Designing an antibody Fv against a type I methyltransferase subunit

The target is the methyltransferase subunit of a type I restriction-modification system from Eubacteriales.

Target sequence: MIRLLNVKKIDNLIVGNYCYEDKKDVGSFRYNIETDSYESVRYNAQDEKYNAAYGFGRIIQLLRQMVEYNTFPDHMVYMWY

Starting Fv, numbered sequentially along each chain: VH: EVQLVESGGGLVKPGGSLRLSCAASGFTVYDYSMNWVRQAPGKGLEWVSYIKTYSSTTYYADTVKGRFTISRDNAKNSLYLQMNSLRAEDTAVYYCARLDADFNVWGQGTTVTVSS VL: DIVMTQSPDSLAVSLGERATINCKSSQSLYLSDLQKNALTWFQQKPGQPPKLLIYWASNRASGVPDRFSGSGSGTDFTLTISSLQAEDVAVYYCQNMHEHPRTFGQGTKLEIK

The predicted pose of the binder on its target:
Amino acid sequence: MIRLLNVKKIDNLIVGNYCYEDKKDVGSFRYNIETDSYESVRYNAQDEKYNAAYGFGRIIQLLRQMVEYNTFPDHMVYMWY
Amino acid sequence: EVQLVESGGGLVKPGGSLRLSCAASGFTVYDYSMNWVRQAPGKGLEWVSYIKTYSSTTYYADTVKGRFTISRDNAKNSLYLQMNSLRAEDTAVYYCARLDADFNVWGQGTTVTVSS
Amino acid sequence: DIVMTQSPDSLAVSLGERATINCKSSQSLYLSDLQKNALTWFQQKPGQPPKLLIYWASNRASGVPDRFSGSGSGTDFTLTISSLQAEDVAVYYCQNMHEHPRTFGQGTKLEIK
Repeated sequence: MIRLLNVKKIDNLIVGNYCYEDKKDVGSFRYNIETDSYESVRYNAQDEKYNAAYGFGRIIQLLRQMVEYNTFPDHMVYMWY
Repeated sequence: EVQLVESGGGLVKPGGSLRLSCAASGFTVYDYSMNWVRQAPGKGLEWVSYIKTYSSTTYYADTVKGRFTISRDNAKNSLYLQMNSLRAEDTAVYYCARLDADFNVWGQGTTVTVSS
Repeated sequence: DIVMTQSPDSLAVSLGERATINCKSSQSLYLSDLQKNALTWFQQKPGQPPKLLIYWASNRASGVPDRFSGSGSGTDFTLTISSLQAEDVAVYYCQNMHEHPRTFGQGTKLEIK
């Protein structure tokens, strides 16, 4: 499960936090809608510990959905099952 | 939509060098962790190298460490593999790959042949 | 390095029958902080790049038929094809996603009997 938290749109940016499962340890992102890319990323503890970026491929798809539907909820959940 | 296209493979003598390129379209390379994976003729897959998204962190297979260098160029939206001190056992099809947990993008591969 | 060992190296299965492929890792692939087994299964047909089948040991990737299933945990994992179809003829690989190097198993060639 991937959780997006504290999500908000500021001009051409979507900013927020991400975490995995029920973990309180969050990463952060600043996503630019116009360029369709992250301006900055701070990994969560799991992605740092395992030297991975397990969830970023899915997070950007969720942000693209927010843009497509012009809806920017402050919280979103994606189930890895 | 999303695509990876490798180039720069060819025939090279042992001890020589090649630079492989991987052009991405439909996504920004810097936004994703990227990999090189190779497959020798008639053999299995071998992971070669990794570069972490939004980081300078890299990893290499022991078989290529010190000889190969992964890099990316954000302006050209491309991934590279610089291969030095090539050996016969480096002969393979080289794939550029985006290997997210639940989603992959693979190129078609480019062939490197190291032979006298 | 984590060594990934598949068995068998090859098998032949009749159409409509069950195919079972095993993968064993030399170390646990369990990520305790994520509560997930970091094992991925791929399918590779001749002249093509690998295709993602299963991630986190048991999750089907998008577009993968439900006859494919993954199971196991820790060091022992299984890919099952419940009813073999002609298009399932391929080489199957497991991959360690726990740590670098992200090692592959040697592959299992699946043929129609």

All structures and changes in binding described here are predictions, not measurements.

Step 1. What does heavy D31E + light L34I do? Heavy Asp31 lies against target Ser37 and Tyr38, hydrogen bonding to the latter's backbone, while light Leu34 contacts target Tyr20, Gln46 and Tyr54. Prediction: The variant is expected to be a much weaker binder, so the starting design remains the running best. No reliable pose emerges. Either site may be sensitive to side-chain shape, but the two changes cannot be separated.

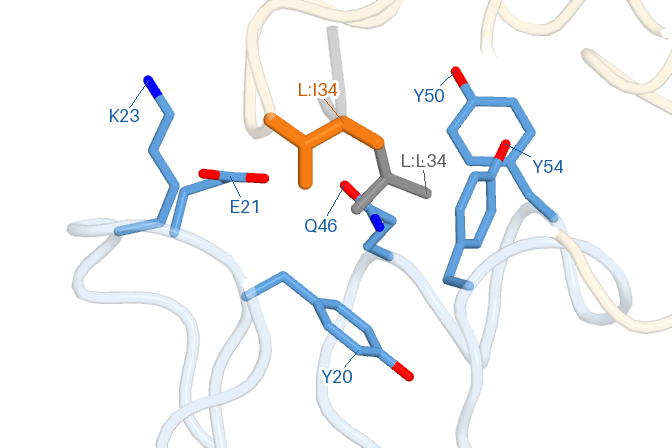
Light L34I near target Tyr20, Gln46 and Tyr54, with the old side chain gray, the new one orange and target residues blue. These views use one predicted model apiece and draw its polar contacts as dashes; the discussion ignores those that don't recur across predictions.

Step 2. How does heavy Y54F + light L34V fare? Heavy Tyr54 touches target Tyr38 and Val41 and hydrogen bonds to the Tyr38 backbone; light Leu34 meets target Tyr20, Gln46 and Tyr54. Prediction: Predicted affinity falls, and the pair is dropped. The Fv cannot be placed with confidence, so the missing hydroxyl and the shorter reach of valine are only possible causes.

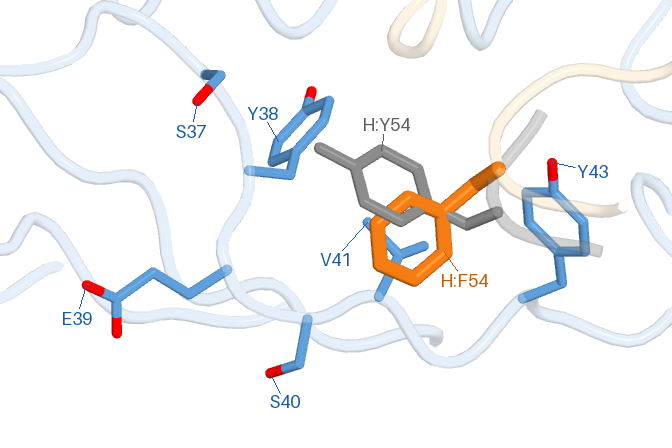
Heavy Y54F beside target Tyr38, Val41 and Tyr43.

Step 3. What follows from light N59D? Light Asn59, in CDR-L2, only grazes target Trp80 and Tyr81. Prediction: The change is expected to hurt and is discarded. There is no dependable pose to inspect, though a negative charge may be unwelcome near the target's C-terminus.

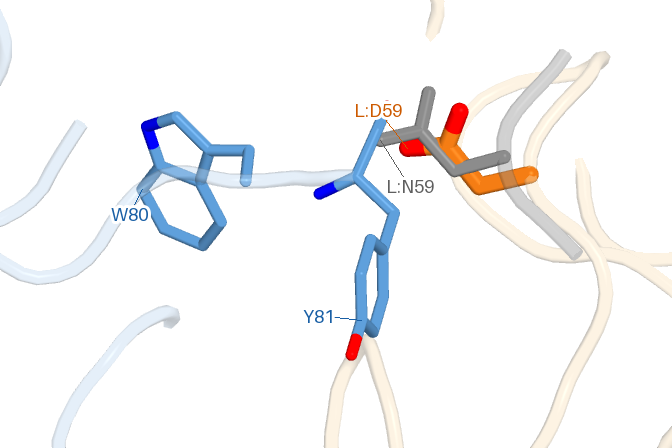
Light N59D beside target Trp80 and Tyr81.

Step 4. What is the effect of light L31Y? Light Leu31, in CDR-L1, rests against target Tyr50 and Tyr54. Prediction: Predicted binding is far weaker, and leucine stays. The modelled complex is too uncertain to show new contacts, but a bulky ring may fit these tyrosines less well than leucine does.

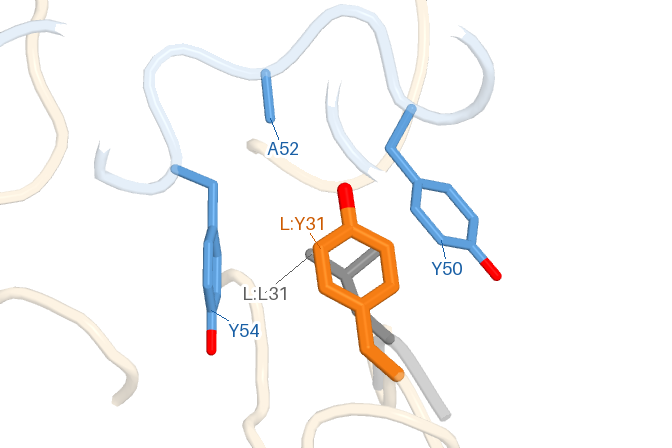
Light L31Y among target Tyr50, Ala52 and Tyr54.

Step 5. What happens with heavy T53P + light H98K? Heavy Thr53, in CDR-H2, touches target Tyr43 and hydrogen bonds to it through its own backbone. Light His98, in CDR-L3, just brushes target Tyr50 and Tyr54. Prediction: Predicted affinity rises, and both changes enter the running best. Heavy Pro53 keeps the hydrogen bond and settles against target Ala53 and Phe56, while light Lys98 remains peripheral. Proline may suit this nonpolar patch and stiffen the loop, although neither change is tested alone.

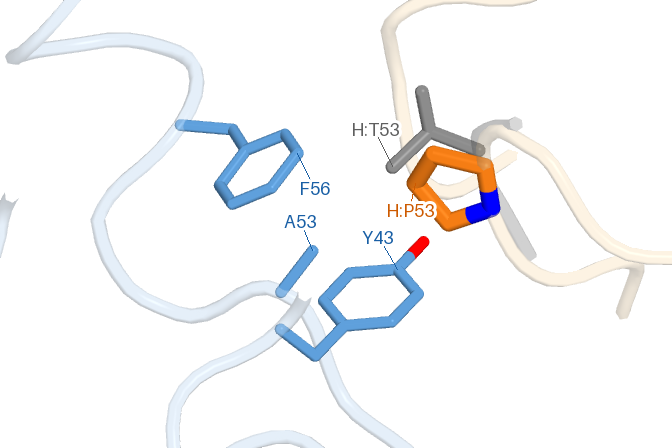
Heavy T53P with target Tyr43, Ala53 and Phe56.

Step 6. How does heavy A101V compare? Heavy Ala101, in CDR-H3, sits against target Tyr54, and their backbones share a hydrogen bond. Prediction: The change is predicted to be beneficial and is carried forward. Valine still contacts target Tyr54, though the hydrogen bond no longer appears. Its larger, branched side chain may bury more nonpolar surface against the ring.

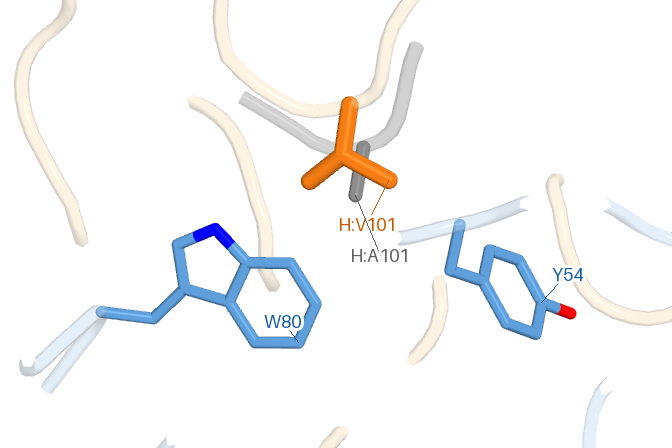
Heavy A101V beside target Tyr54 and Trp80.

Step 7. What does heavy P53I + V101S do? Heavy Pro53 engages target Tyr43, Ala53 and Phe56, and heavy Val101 leans on target Tyr54. Prediction: The pair is expected to hurt, leaving the running best unchanged. Isoleucine keeps proline's contacts and adds packing against target Tyr38 and Tyr43. Serine hydrogen bonds to the target Tyr54 backbone, and light Arg102 to that of target Asn51. These additions may fail to repay the loss of valine's packing or proline's rigidity.

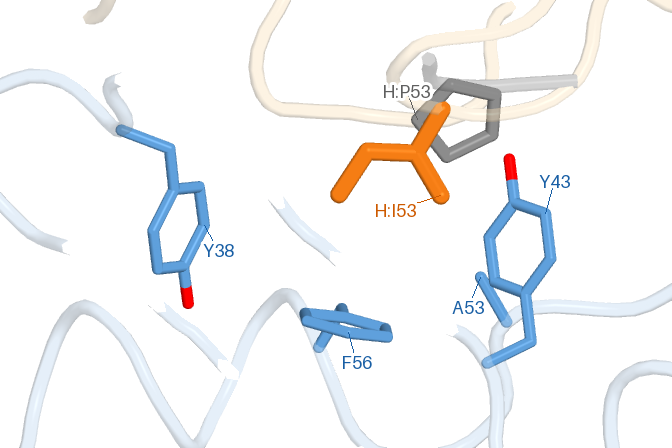
Heavy P53I among target Tyr38, Tyr43, Ala53 and Phe56.

Step 8. What comes of heavy D102N + light D33L? Heavy Asp102, in CDR-H3, forms a salt bridge with target Arg58. Light Asp33, in CDR-L1, forms another with target Lys49 and hydrogen bonds to target Tyr50. Prediction: This is expected to be a weaker binder and is set aside. The Fv docks differently, with heavy Asn102 lacking a stable partner and light Leu33 against target Gln61, Leu62 and Gln65. One or both salt bridges probably help set the original orientation.

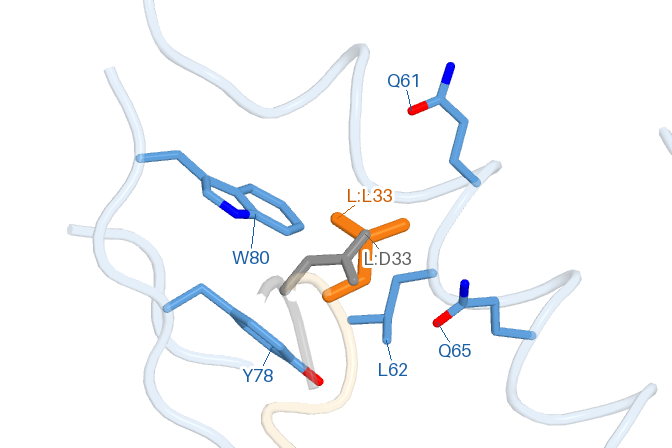
Light D33L near target Gln61, Leu62 and Gln65, with the old binder laid onto the new pose.

Step 9. How does heavy P53Q + D102G fare? Heavy Pro53 meets target Tyr43, Ala53 and Phe56, while heavy Asp102 pairs with target Arg58. Prediction: Predicted affinity falls sharply, and neither change is kept. Glutamine preserves proline's contacts, but glycine makes no lasting ones. Heavy Asp31 also trades its hydrogen bonds to target Ser37 and Tyr38 for a salt bridge with target Arg64. The missing charge at heavy 102 and looser loops are plausible causes.

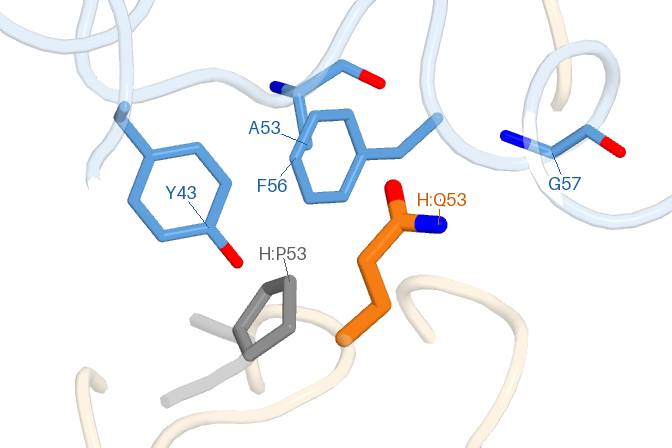
Heavy P53Q with target Tyr43, Ala53 and Phe56.

Step 10. What happens with heavy Y50N + light L34H? Heavy Tyr50, in CDR-H2, now only skims target Asn51, Ala52 and Ala53; light Leu34 lies against target Tyr20, Gln46 and Tyr54. Prediction: Predicted binding is weaker, so the running best stands. Heavy Asn50 has no persistent contact. Light His34 touches target Tyr20 and hydrogen bonds to target Gln46, but leaves target Tyr54. The pose shifts, again turning heavy Asp31 toward target Arg64. Lost leucine packing may contribute, as may the smaller residue at heavy 50.

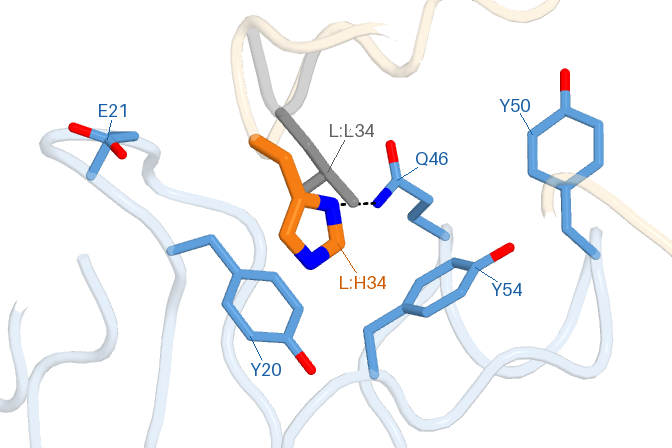
Light L34H among target Tyr20, Gln46 and Tyr54.

Step 11. What is the effect of heavy D31Q + Y50L? Heavy Asp31, in CDR-H1, hydrogen bonds to target Ser37 and the Tyr38 backbone and touches target Ile60. Heavy Tyr50 grazes the target loop at Asn51. Prediction: The pair is predicted to be deleterious and is dropped. Heavy Gln31 stays on target Ile60 but bonds instead to target Arg64 and the Asp36 backbone; heavy Leu50 finds no steady partner. Together with step 1, this suggests that aspartate's short reach suits the strand edge, though neither step isolates it.

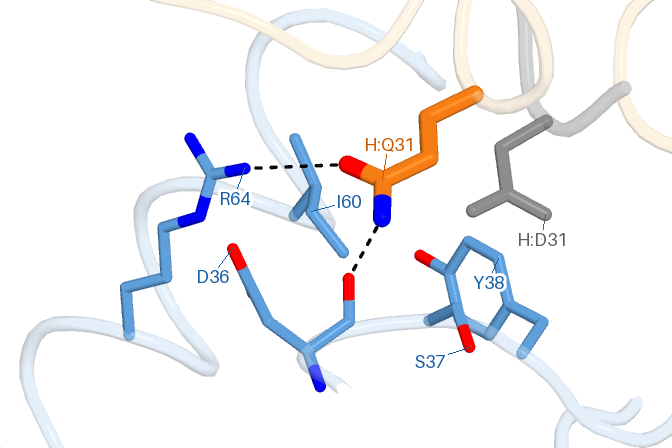
Heavy D31Q with target Asp36, Ser37, Tyr38, Ile60 and Arg64.

Step 12. What does heavy K52A do? Heavy Lys52, in CDR-H2, runs along target Tyr43, Asn51 and Ala52 and hydrogen bonds to the target Asp47 backbone. Prediction: The change is predicted to be neutral, and the running best keeps lysine. Alanine scarcely reaches target Tyr43. Lysine's contacts may only just repay the cost of immobilizing and desolvating a long, charged side chain.

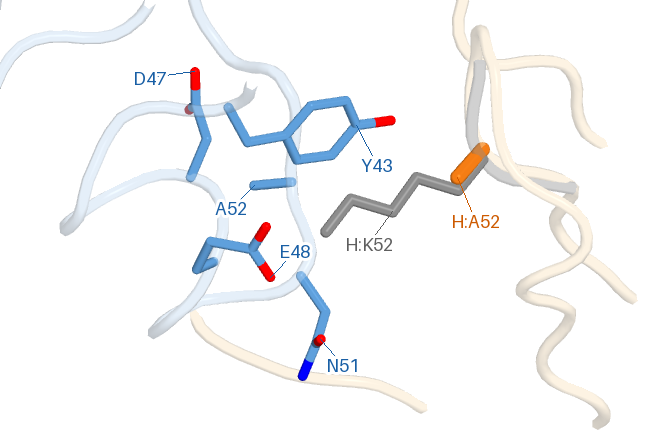
Heavy K52A near target Tyr43, Asp47, Asn51 and Ala52.

Step 13. How does heavy Y54T + D102E compare? Heavy Tyr54 covers target Tyr38, Glu39 and Val41 and bonds to the Tyr38 backbone; heavy Asp102 pairs with target Arg58. Prediction: The variant is expected to be a stronger binder and becomes the running best. Threonine contacts target Tyr38 and Val41 without the hydrogen bond, and glutamate retains the salt bridge. Heavy Phe103 now lies against target Gly57, Arg58 and Gln61. The longer acid may let this neighbor settle on the helix, but either change could supply the gain.

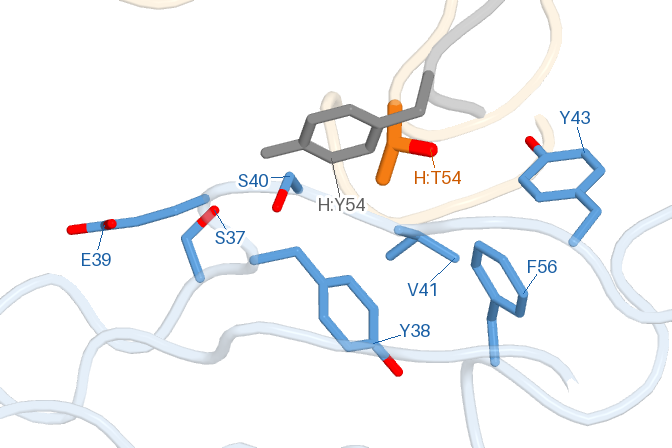
Heavy Y54T beside target Tyr38, Glu39 and Val41.

Step 14. What follows from light L31Y + W56I? Light Leu31 touches target Tyr50 and Tyr54, and light Trp56, in CDR-L2, spans target Tyr54 and Trp80. Prediction: Predicted affinity falls, and both changes are discarded. Light Tyr31 adds contact with target Ala52 and a hydrogen bond to target Asp47, while light Ile56 reaches only target Trp80. Light Asp33 loses its hold on target Lys49 and Tyr50. Tyrosine may disturb CDR-L1, consistent with step 4, and losing tryptophan may also cost packing.

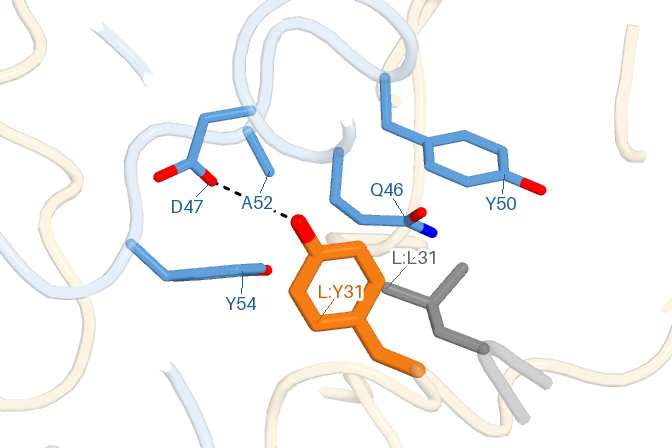
Light L31Y with target Asp47, Tyr50, Ala52 and Tyr54.

Step 15. What happens with light N59L? Light Asn59 now hydrogen bonds to the backbone of target Tyr81. Prediction: Predicted binding is about the same, so asparagine stays. Leucine rests on target Trp80 and Tyr81, while light Lys36 loses its own bond to the Tyr81 backbone. New packing may offset the lost polar contacts, an exchange that the aspartate of step 3 could hardly offer.

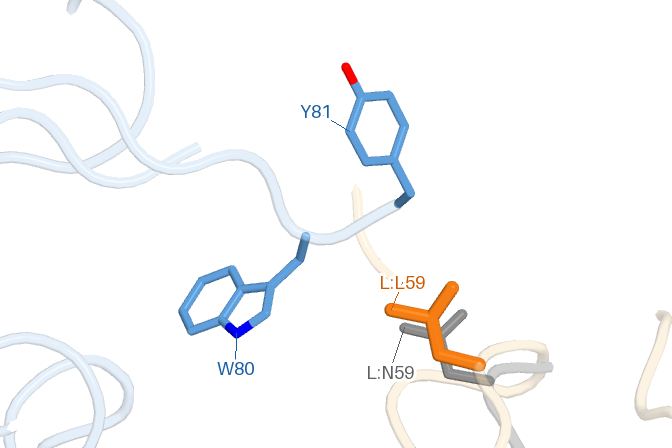
Light N59L beside target Trp80 and Tyr81.

Step 16. How does heavy P53V + light K98H fare? Heavy Pro53 contacts target Tyr43, Ala53 and Phe56; light Lys98 hardly reaches target Tyr50 and Tyr54. Prediction: The pair is expected to hurt and is not kept. Valine reproduces proline's contacts, and the histidine backbone bonds to target Tyr54. Among other shifts, heavy Lys52 loses a salt bridge with target Glu48. The contacts offer no clear explanation; proline's rigidity or the charge of light Lys98 may matter.

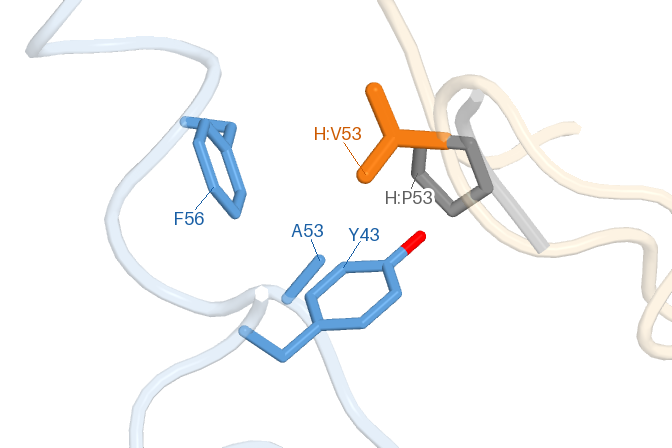
Heavy P53V with target Tyr43, Ala53 and Phe56.

Step 17. What is the effect of heavy T54D? Heavy Thr54 nestles against target Tyr38 and Val41. Prediction: The change is predicted to be strongly deleterious, and threonine remains. Aspartate makes no stable contact, and neighboring heavy Pro53 loses its hydrogen bond to target Tyr43 and its packing against target Phe56. A carboxylate probably suits this largely nonpolar patch poorly, especially with target Glu39 nearby.

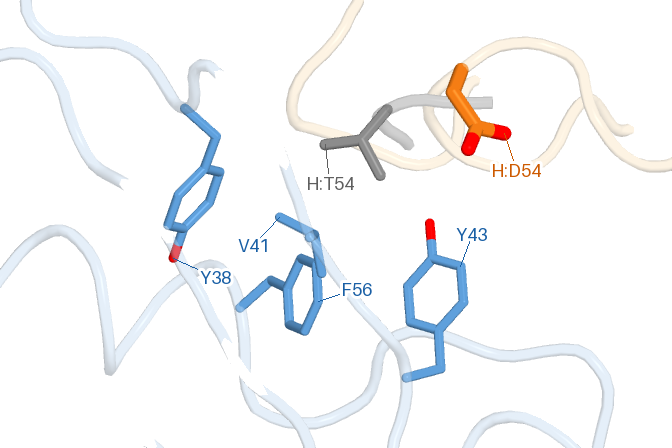
Heavy T54D near target Tyr38, Val41, Tyr43 and Phe56.

Step 18. What does heavy F103Y + light D33L do? Heavy Phe103, in CDR-H3, lies on target Gly57, Arg58 and Gln61. Light Asp33 pairs with target Lys49, bonds to target Tyr50 and touches target Gln46. Prediction: Predicted binding is weaker, and the running best holds. The Fv adopts another pose, with heavy Tyr103 disengaged and light Leu33 on target Gln61, Leu62, Gln65 and Tyr78. The similar move in step 8 points to light D33L, though the added hydroxyl may also interfere.

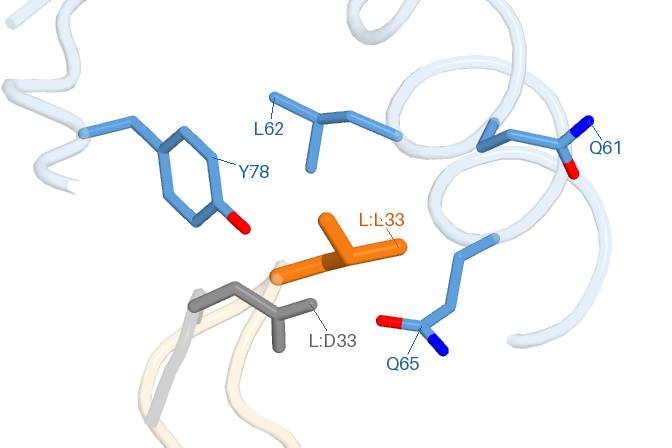
Light D33L near target Gln61, Leu62, Gln65 and Tyr78, with the old binder laid onto the new pose.

The best design overall comes from step 13 and is expected to be a much stronger binder than the start. It carries heavy T53P + Y54T + A101V + D102E and light H98K.

Final sequence: VH: EVQLVESGGGLVKPGGSLRLSCAASGFTVYDYSMNWVRQAPGKGLEWVSYIKPTSSTTYYADTVKGRFTISRDNAKNSLYLQMNSLRAEDTAVYYCARLDVEFNVWGQGTTVTVSS VL: DIVMTQSPDSLAVSLGERATINCKSSQSLYLSDLQKNALTWFQQKPGQPPKLLIYWASNRASGVPDRFSGSGSGTDFTLTISSLQAEDVAVYYCQNMKEHPRTFGQGTKLEIK

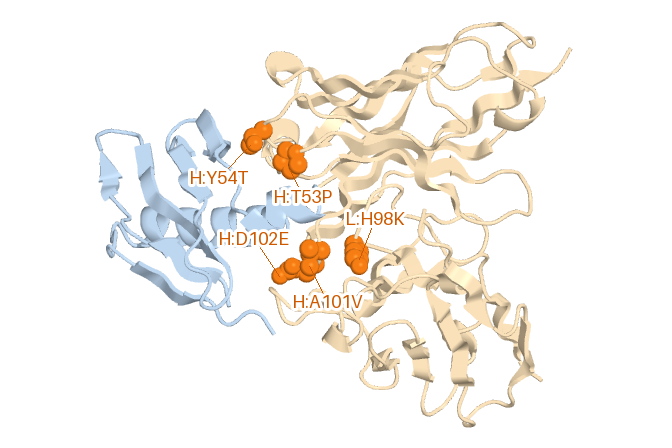
The final complex, with the target pale blue, the binder pale orange and side chains that differ from the start as orange spheres.

On the heavy chain, the predictions favor a short acid at 31 for target Ser37 and Tyr38, proline at 53 against target Ala53 and Phe56, and compact, uncharged threonine at 54 against target Tyr38 and Val41. In CDR-H3 they favor valine at 101 on target Tyr54, glutamate at 102 for target Arg58, and phenylalanine at 103 on the same helix as that arginine. On the light chain, they favor nonpolar Leu31, Leu34 and Trp56 around target Tyr54, with an acid at 33 for target Lys49 and Tyr50. Of the retained changes, only heavy A101V is tested alone, and light Lys98 has no clear role at the interface.

Heavy 52 appears to tolerate alanine, and light 59 leucine. The predictions argue most directly against aspartate at heavy 54 or light 59 and tyrosine at light 31. On the evidence of paired changes, they also discourage removing the acids at heavy 102 and light 33, or replacing heavy Asp31, heavy Pro53 or light Leu34.